Client: My target is a Vibrio acylphosphatase, an enzyme that hydrolyses acyl phosphates. Its sequence is: MAFCNRLFIVSGLVQGVGFRYQTAHQGLLMGLTGYAKNLNNGDVEVLACGDENQVAEFATWLKKGPKSAFVERLEEVPTEKQATRDFVIL

My starting binder is a nanobody, numbered sequentially rather than by an antibody scheme: QVQLQESGGGLVQPGGSLRLSCAASGSVSSIDFMGWYRQAPGKQREPVAISFTVTLSIYAEPVKGRFTISRDNAQNKVYLQMNSLKPEDTAVYYCWLFSPSTAEESWGQGTQVTVSS

The two are predicted to dock like this:
Amino acid sequence: MAFCNRLFIVSGLVQGVGFRYQTAHQGLLMGLTGYAKNLNNGDVEVLACGDENQVAEFATWLKKGPKSAFVERLEEVPTEKQATRDFVIL
Amino acid sequence: QVQLQESGGGLVQPGGSLRLSCAASGSVSSIDFMGWYRQAPGKQREPVAISFTVTLSIYAEPVKGRFTISRDNAQNKVYLQMNSLKPEDTAVYYCWLFSPSTAEESWGQGTQVTVSS
Repeated sequence: MAFCNRLFIVSGLVQGVGFRYQTAHQGLLMGLTGYAKNLNNGDVEVLACGDENQVAEFATWLKKGPKSAFVERLEEVPTEKQATRDFVIL
Repeated sequence: QVQLQESGGGLVQPGGSLRLSCAASGSVSSIDFMGWYRQAPGKQREPVAISFTVTLSIYAEPVKGRFTISRDNAQNKVYLQMNSLKPEDTAVYYCWLFSPSTAEESWGQGTQVTVSS
């Protein structure tokens, strides 16, 4: 079991539609920590920390997104961010 | 449609406690998210605590360890127990509900909490 921290940029209709709240809920259900943060350009930055298999499944979930959002693009970016204790909304 | 009504705000000294209550009526579901936001003068409204389920909740960092959110799905109520209150907790506190099935938010009218000597 390997621990990882992965950072994603989610583009589409993802602000003002409950995306951050539902992303945090899903991450916690999967035993992950991290954050979902609104960016000024309309994207959402998502950090996911935990078991690498669960983070991979979470990334697959992010590509689809919750019904209230429309995810056009999921981009993973390199990160040196450290794991968080909780899953927070920023 | 959901209507939210807050109660329990007031004036309290630093170090004191208050308990906010919010009653939800209308088309409320047990899978709805319920929570509390606050807005201090001159600042943006910010999340304080969100209850995803009766056992799964998140908190803003400044209130962790001091505030506790709980909910009673049978009565469609959510509560915020605020302990060890500080002057920087002074704000209007808003009850909030989000329905994942409709993607709709609902807001209460707000209740004032003032922490002052």

Where does it sit?

Consultant: Against a target helix bearing Y21, Q22, H25 and L28, with nearby loops and the stretch from D86 to I89. Every structure and binding verdict here is computed, not measured.

Client: The first trial is W96E, in the binder's CDR3, where tryptophan rests against target Y21. Is it predicted to bind more weakly or more strongly than the starting design?

Consultant: More weakly, most likely, and no reliable pose emerges. A charged carboxylate is probably a poor substitute for a broad ring beside Y21. The starting design remains the incumbent, our best so far.

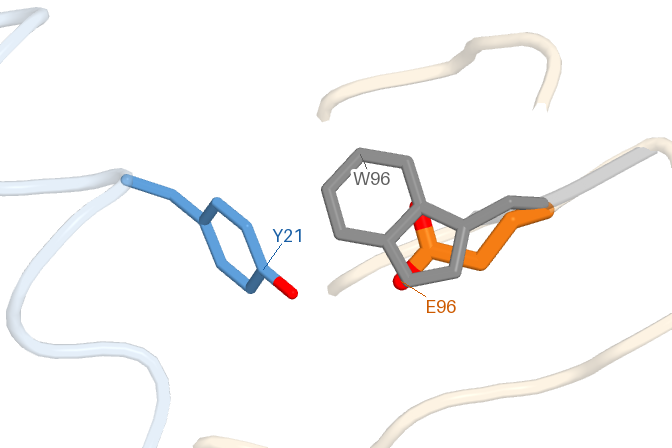
W96E beside target Y21, overlaid on the earlier pose, with the old side chain gray, the new one orange and target residues blue. Only one of the repeated predictions is pictured each time, with dashes for its possible hydrogen bonds; the description keeps to bonds found in a majority of the models.

Client: In CDR1, binder F33 lies against target Y21, Q22 and H25. Does F33Y strengthen the modelled hold?

Consultant: Yes, predicted binding strengthens. Tyrosine keeps those contacts and hydrogen-bonds to H25, so the gain plausibly comes from adding a hydroxyl without giving up the ring. This becomes the incumbent.

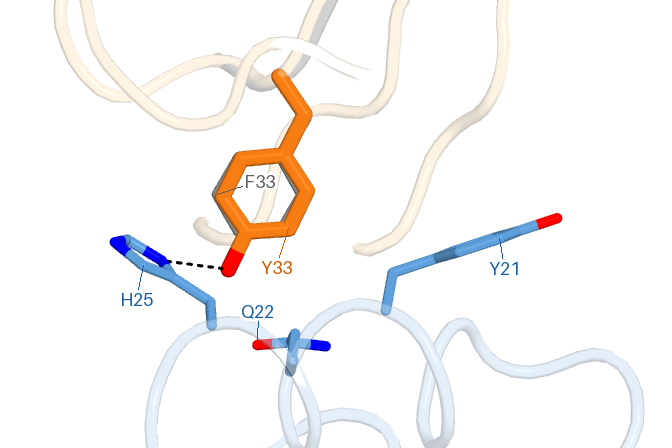
F33Y with target Y21, Q22 and H25.

Client: Binder E104, in CDR3, has no steady contact with the target. Is E104R expected to make the binder less sticky?

Consultant: No, it is predicted to be about equally sticky. Arginine finds no lasting partner either, which may be why reversing the charge matters so little. The incumbent stays.

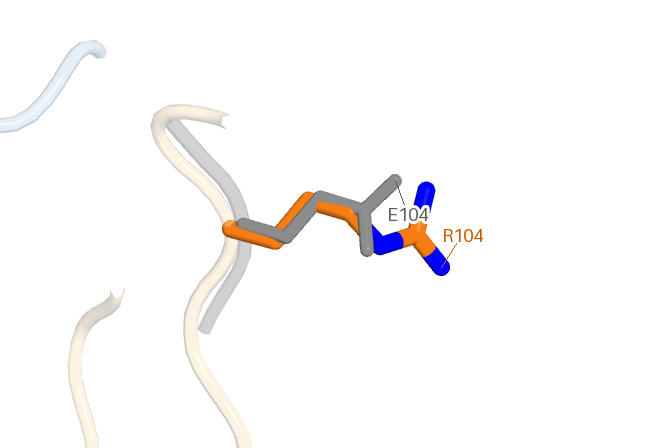
E104R, with no target residue near enough to draw.

Client: Binder I50 and L56, in CDR2, touch target Y21 and L28 respectively, while F98 in CDR3 meets G18 and Q22. Is I50L/L56Y/F98Y worse than the incumbent?

Consultant: Yes, far worse in prediction, with no dependable pose. Either new tyrosine might crowd the interface, but the simultaneous changes prevent assigning blame. None is kept.

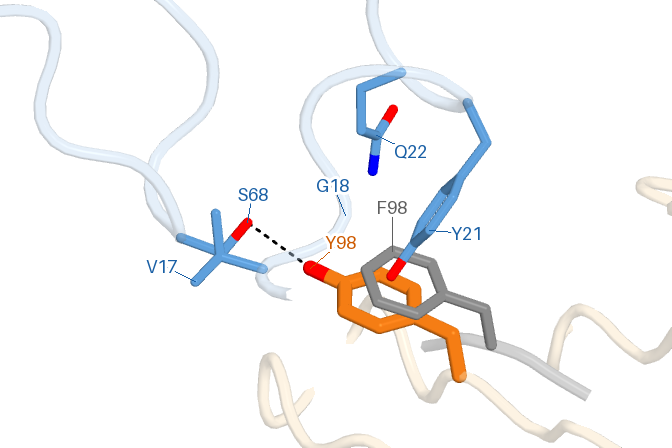
F98Y with target V17, G18, Y21, Q22 and S68.

Client: Binder Y33 covers target Y21 and Q22 and hydrogen-bonds to H25. Would Y33L be a stronger or weaker candidate?

Consultant: Much weaker, it seems, and the model cannot place it confidently. Leucine is hydrophobic but lacks both the flat ring and the hydroxyl, suggesting that greasiness alone is insufficient. Y33 stays.

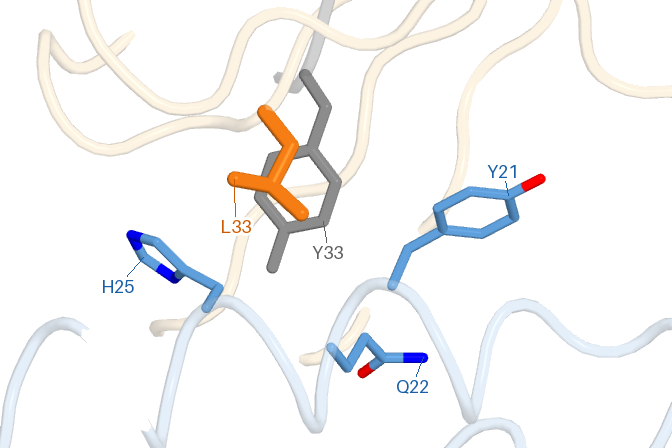
Y33L with target Y21, Q22 and H25.

Client: L56I changes the binder leucine against target L28. Is it expected to bind more weakly or more strongly?

Consultant: Probably neither. Isoleucine touches target L28 and L29, but binder F52 loses contact with target A24, and binder E61 comes near the like-charged target D86. These shifts may cancel out. The incumbent stands.

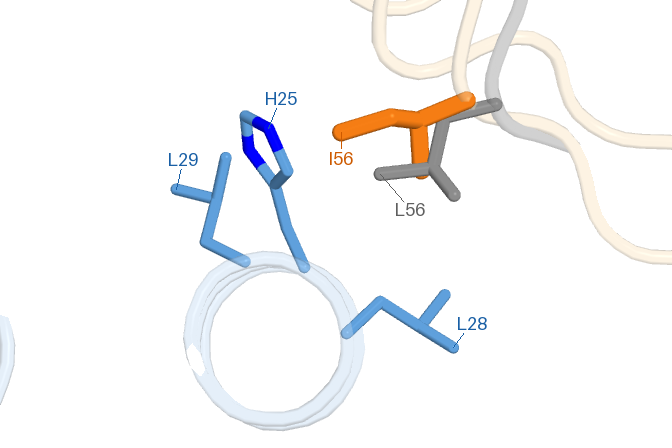
L56I with target H25, L28 and L29.

Client: Does Y33S/L56Y strengthen the computed hold? It replaces the binder's ring on target Y21, Q22 and H25, and its leucine on L28.

Consultant: No, predicted binding gets far weaker, with no credible pose. Serine has a hydroxyl but is probably too short to stand in for tyrosine. L56Y could also contribute, and both are dropped.

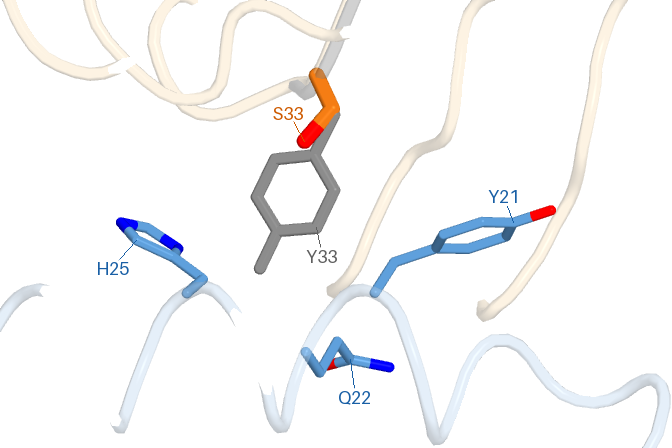
Y33S overlaid on the earlier pose, with target Y21, Q22 and H25.

Client: With Y33M, replacing that same ring on target Y21, Q22 and H25, does the binder become less sticky in the model?

Consultant: Yes, much less, by prediction, and its placement is uncertain. Methionine offers length and flexibility, but apparently cannot replace a rigid aromatic face. We keep tyrosine.

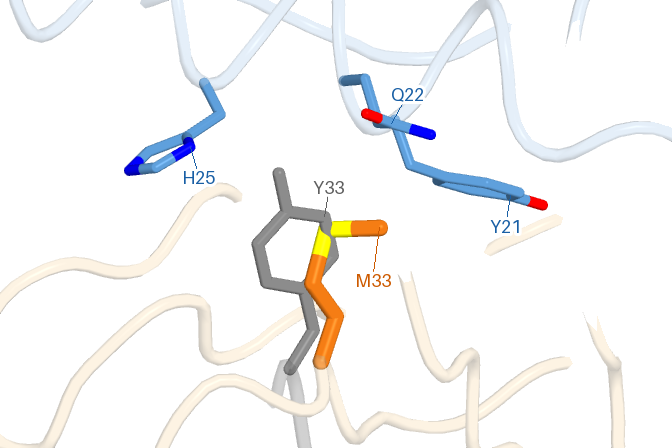
Y33M with target Y21, Q22 and H25.

Client: Y33L/E105F alters that tyrosine along with a binder CDR3 glutamate that only grazes target Y21. Is it worse than the incumbent?

Consultant: Yes, it is predicted to be far worse, without a trustworthy pose. Y33L already does that alone, so we learn only that E105F does not rescue it. Neither is kept.

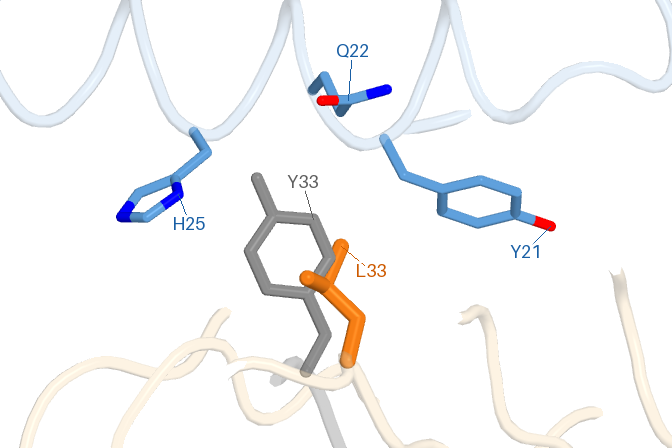
Y33L with target Y21, Q22 and H25.

Client: Binder I50 touches target Y21, I58 in CDR2 touches I89, and P100 in CDR3 just brushes Q22. Would I50L/I58T/P100L be a stronger or weaker candidate?

Consultant: Stronger, the prediction suggests, and it becomes the incumbent. L50 reaches target Y21 and I89, and L100 settles against Q22. T58 hydrogen-bonds to target D86 and the backbone of F87. Elsewhere, binder L56 gains target L29, and the backbone of binder Y59 bonds to D86.

Threonine's hydroxyl plausibly suits this polar edge while leucine takes over against I89, though no single change can claim the credit. Evidently I50L is tolerable, at least in this company.

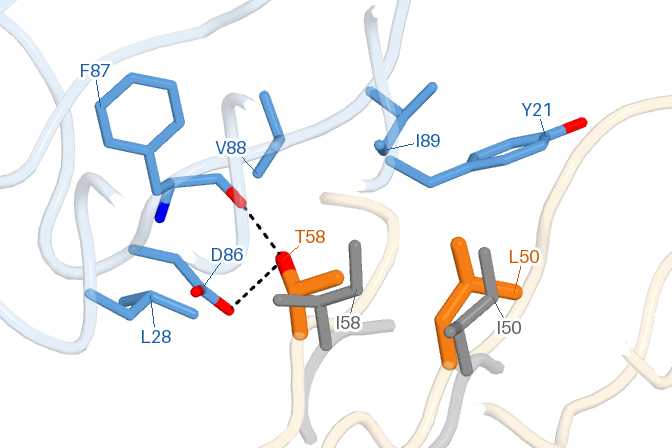
I58T and I50L with target Y21, L28, D86, F87, V88 and I89.

Client: Binder T55, in CDR2, makes no consistent target contact. Is T55S predicted to bind more weakly or more strongly?

Consultant: More strongly, most likely, so it is carried forward. Serine makes no consistent contact either, leaving the gain unexplained by the interface.

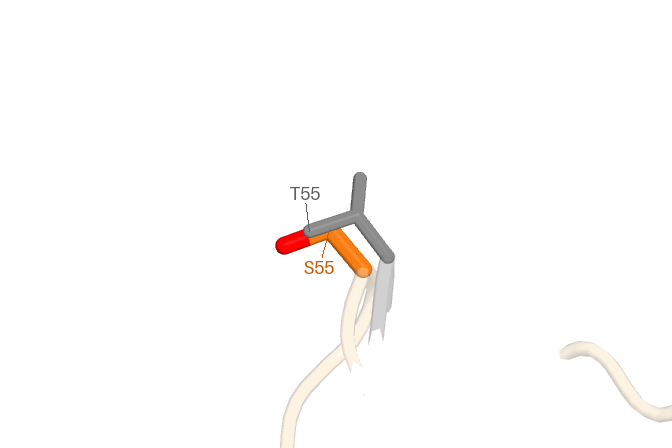
T55S, with no target residue near enough to draw.

Client: Binder L100 leans on target Q22. Does L100T strengthen the modelled hold?

Consultant: No, predicted binding stays roughly where it is. Threonine loses steady contact, while binder F98 picks up Q22 and binder K64 nears the like-charged target R85. The leucine's contact appears dispensable, but the incumbent is unchanged.

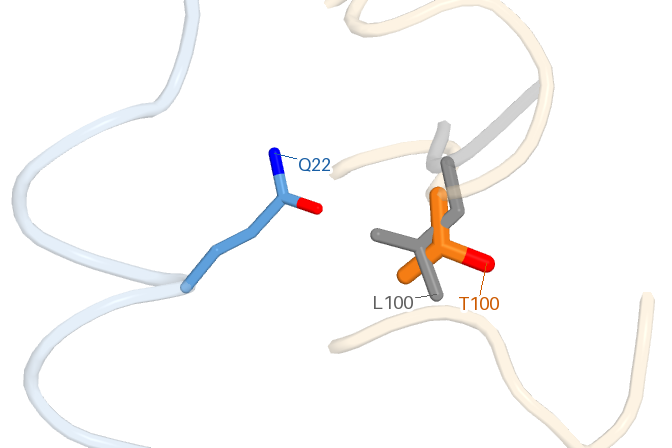
L100T with target Q22.

Client: In CDR2, binder F52 spans target Y21, A24, H25 and L28, while L100 touches Q22. Is F52T/L100R expected to make the binder less sticky?

Consultant: Yes, far less sticky in the model, with no convincing pose. I suspect threonine is too small to cover that stretch of helix, though the arginine may also hurt. Both are discarded.

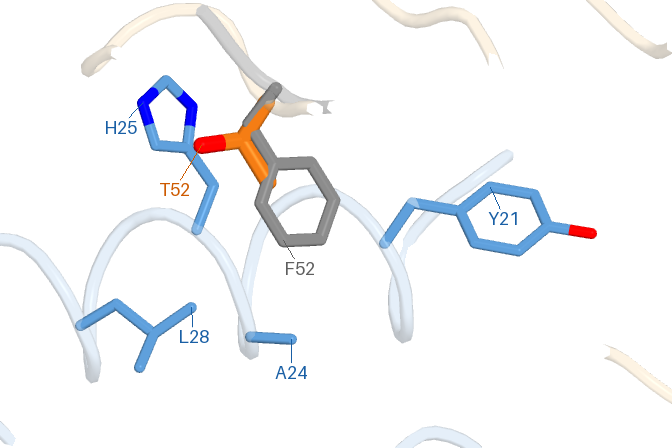
F52T overlaid on the earlier pose, with target Y21, A24, H25 and L28.

Client: Binder I31, in CDR1, has no stable target contact, and L56 lies on target L28 and L29. Is I31S/L56I worse than the incumbent?

Consultant: No, it is predicted to be better, and takes over. I56 keeps both leucines and adds target H25, while S31 still has no stable partner. Isoleucine's branching may fit the helix better now, but L56I alone is neutral in the earlier design, so the gain could owe something to S31 or the intervening changes.

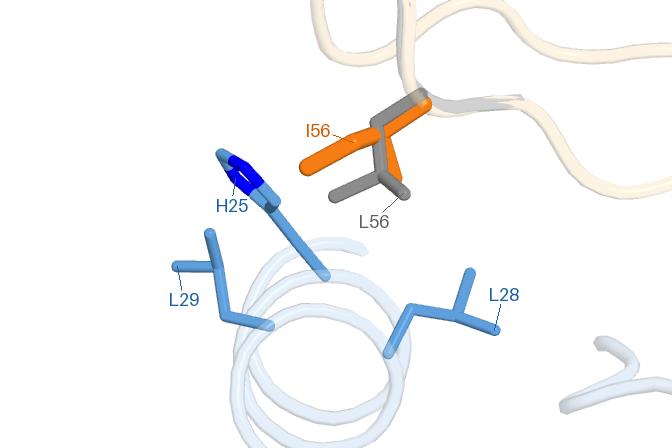
L56I with target H25, L28 and L29.

Client: Binder Y33, F52 and I56 together cover the target helix from Y21 to L29. Would Y33R/F52L/I56T be a stronger or weaker candidate?

Consultant: Far weaker, by prediction, and no reliable pose is found. Losing both rings and making position 56 more polar probably strips away much of the packing, though the effects cannot be separated. The incumbent holds.

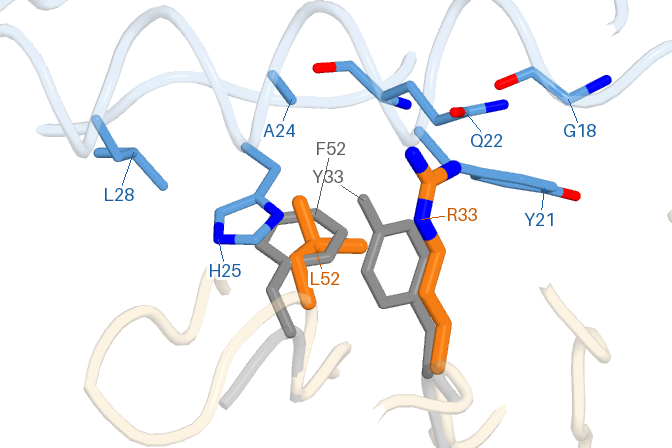
Y33R and F52L overlaid on the earlier pose, with target G18, Y21, Q22, A24, H25 and L28.

Client: Binder I56 touches target H25, L28 and L29, Y59 in CDR2 bonds to D86 through its backbone, and F98 meets G18 and Y21. Is I56S/Y59V/F98I expected to bind more weakly or more strongly?

Consultant: Much more weakly, most likely, with no dependable placement. Every side chain shrinks. Valine could in principle keep the backbone bond, so lost packing at 56 or 98 is a reasonable but unproven explanation. None is kept.

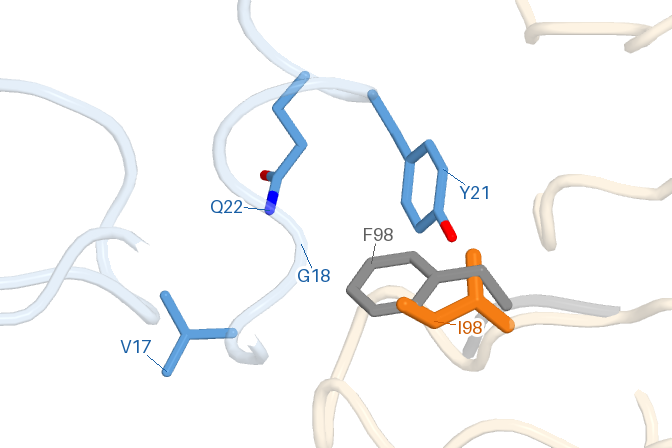
F98I overlaid on the earlier pose, with target V17, G18, Y21 and Q22.

Client: Which design comes out best?

Consultant: The one carrying I31S/F33Y/I50L/T55S/L56I/I58T/P100L, predicted to bind far better than the start, with a confidently modelled interface: QVQLQESGGGLVQPGGSLRLSCAASGSVSSSDYMGWYRQAPGKQREPVALSFTVSISTYAEPVKGRFTISRDNAQNKVYLQMNSLKPEDTAVYYCWLFSLSTAEESWGQGTQVTVSS

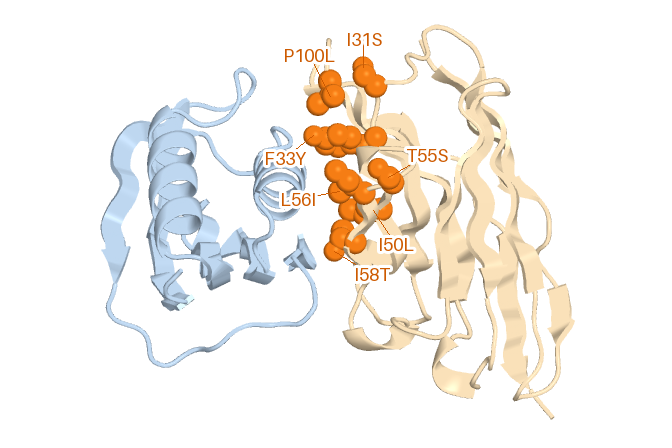
The whole final complex, with the target pale blue, the binder pale orange and side chains that differ from the start as orange spheres.

Client: What does this target want from a binder?

Consultant: The predictions favor aromatic cover for its helix. Target Y21 is the hub, surrounded by binder Y33, L50, F52, W96 and F98, with hydrogen bonds from Y37 and E105. The clearest preference is a ring at binder position 33, ideally tyrosine to bond with target H25. At 56, leucine or isoleucine suits target L28 and L29.

The target's R85 to F87 edge appears to want polar partners. Binder T58 and the Y59 backbone supply hydrogen bonds, while framework E61 and K64 form salt bridges with target R85 and D86 respectively. Binder positions 100 and 104 tolerate the single changes tried.

The predictions argue against non-aromatic residues at binder position 33 and glutamate at 96. Losing the rings at 52 or 98, or putting tyrosine or a small polar residue at 56, also looks risky, although that evidence comes only from combined changes.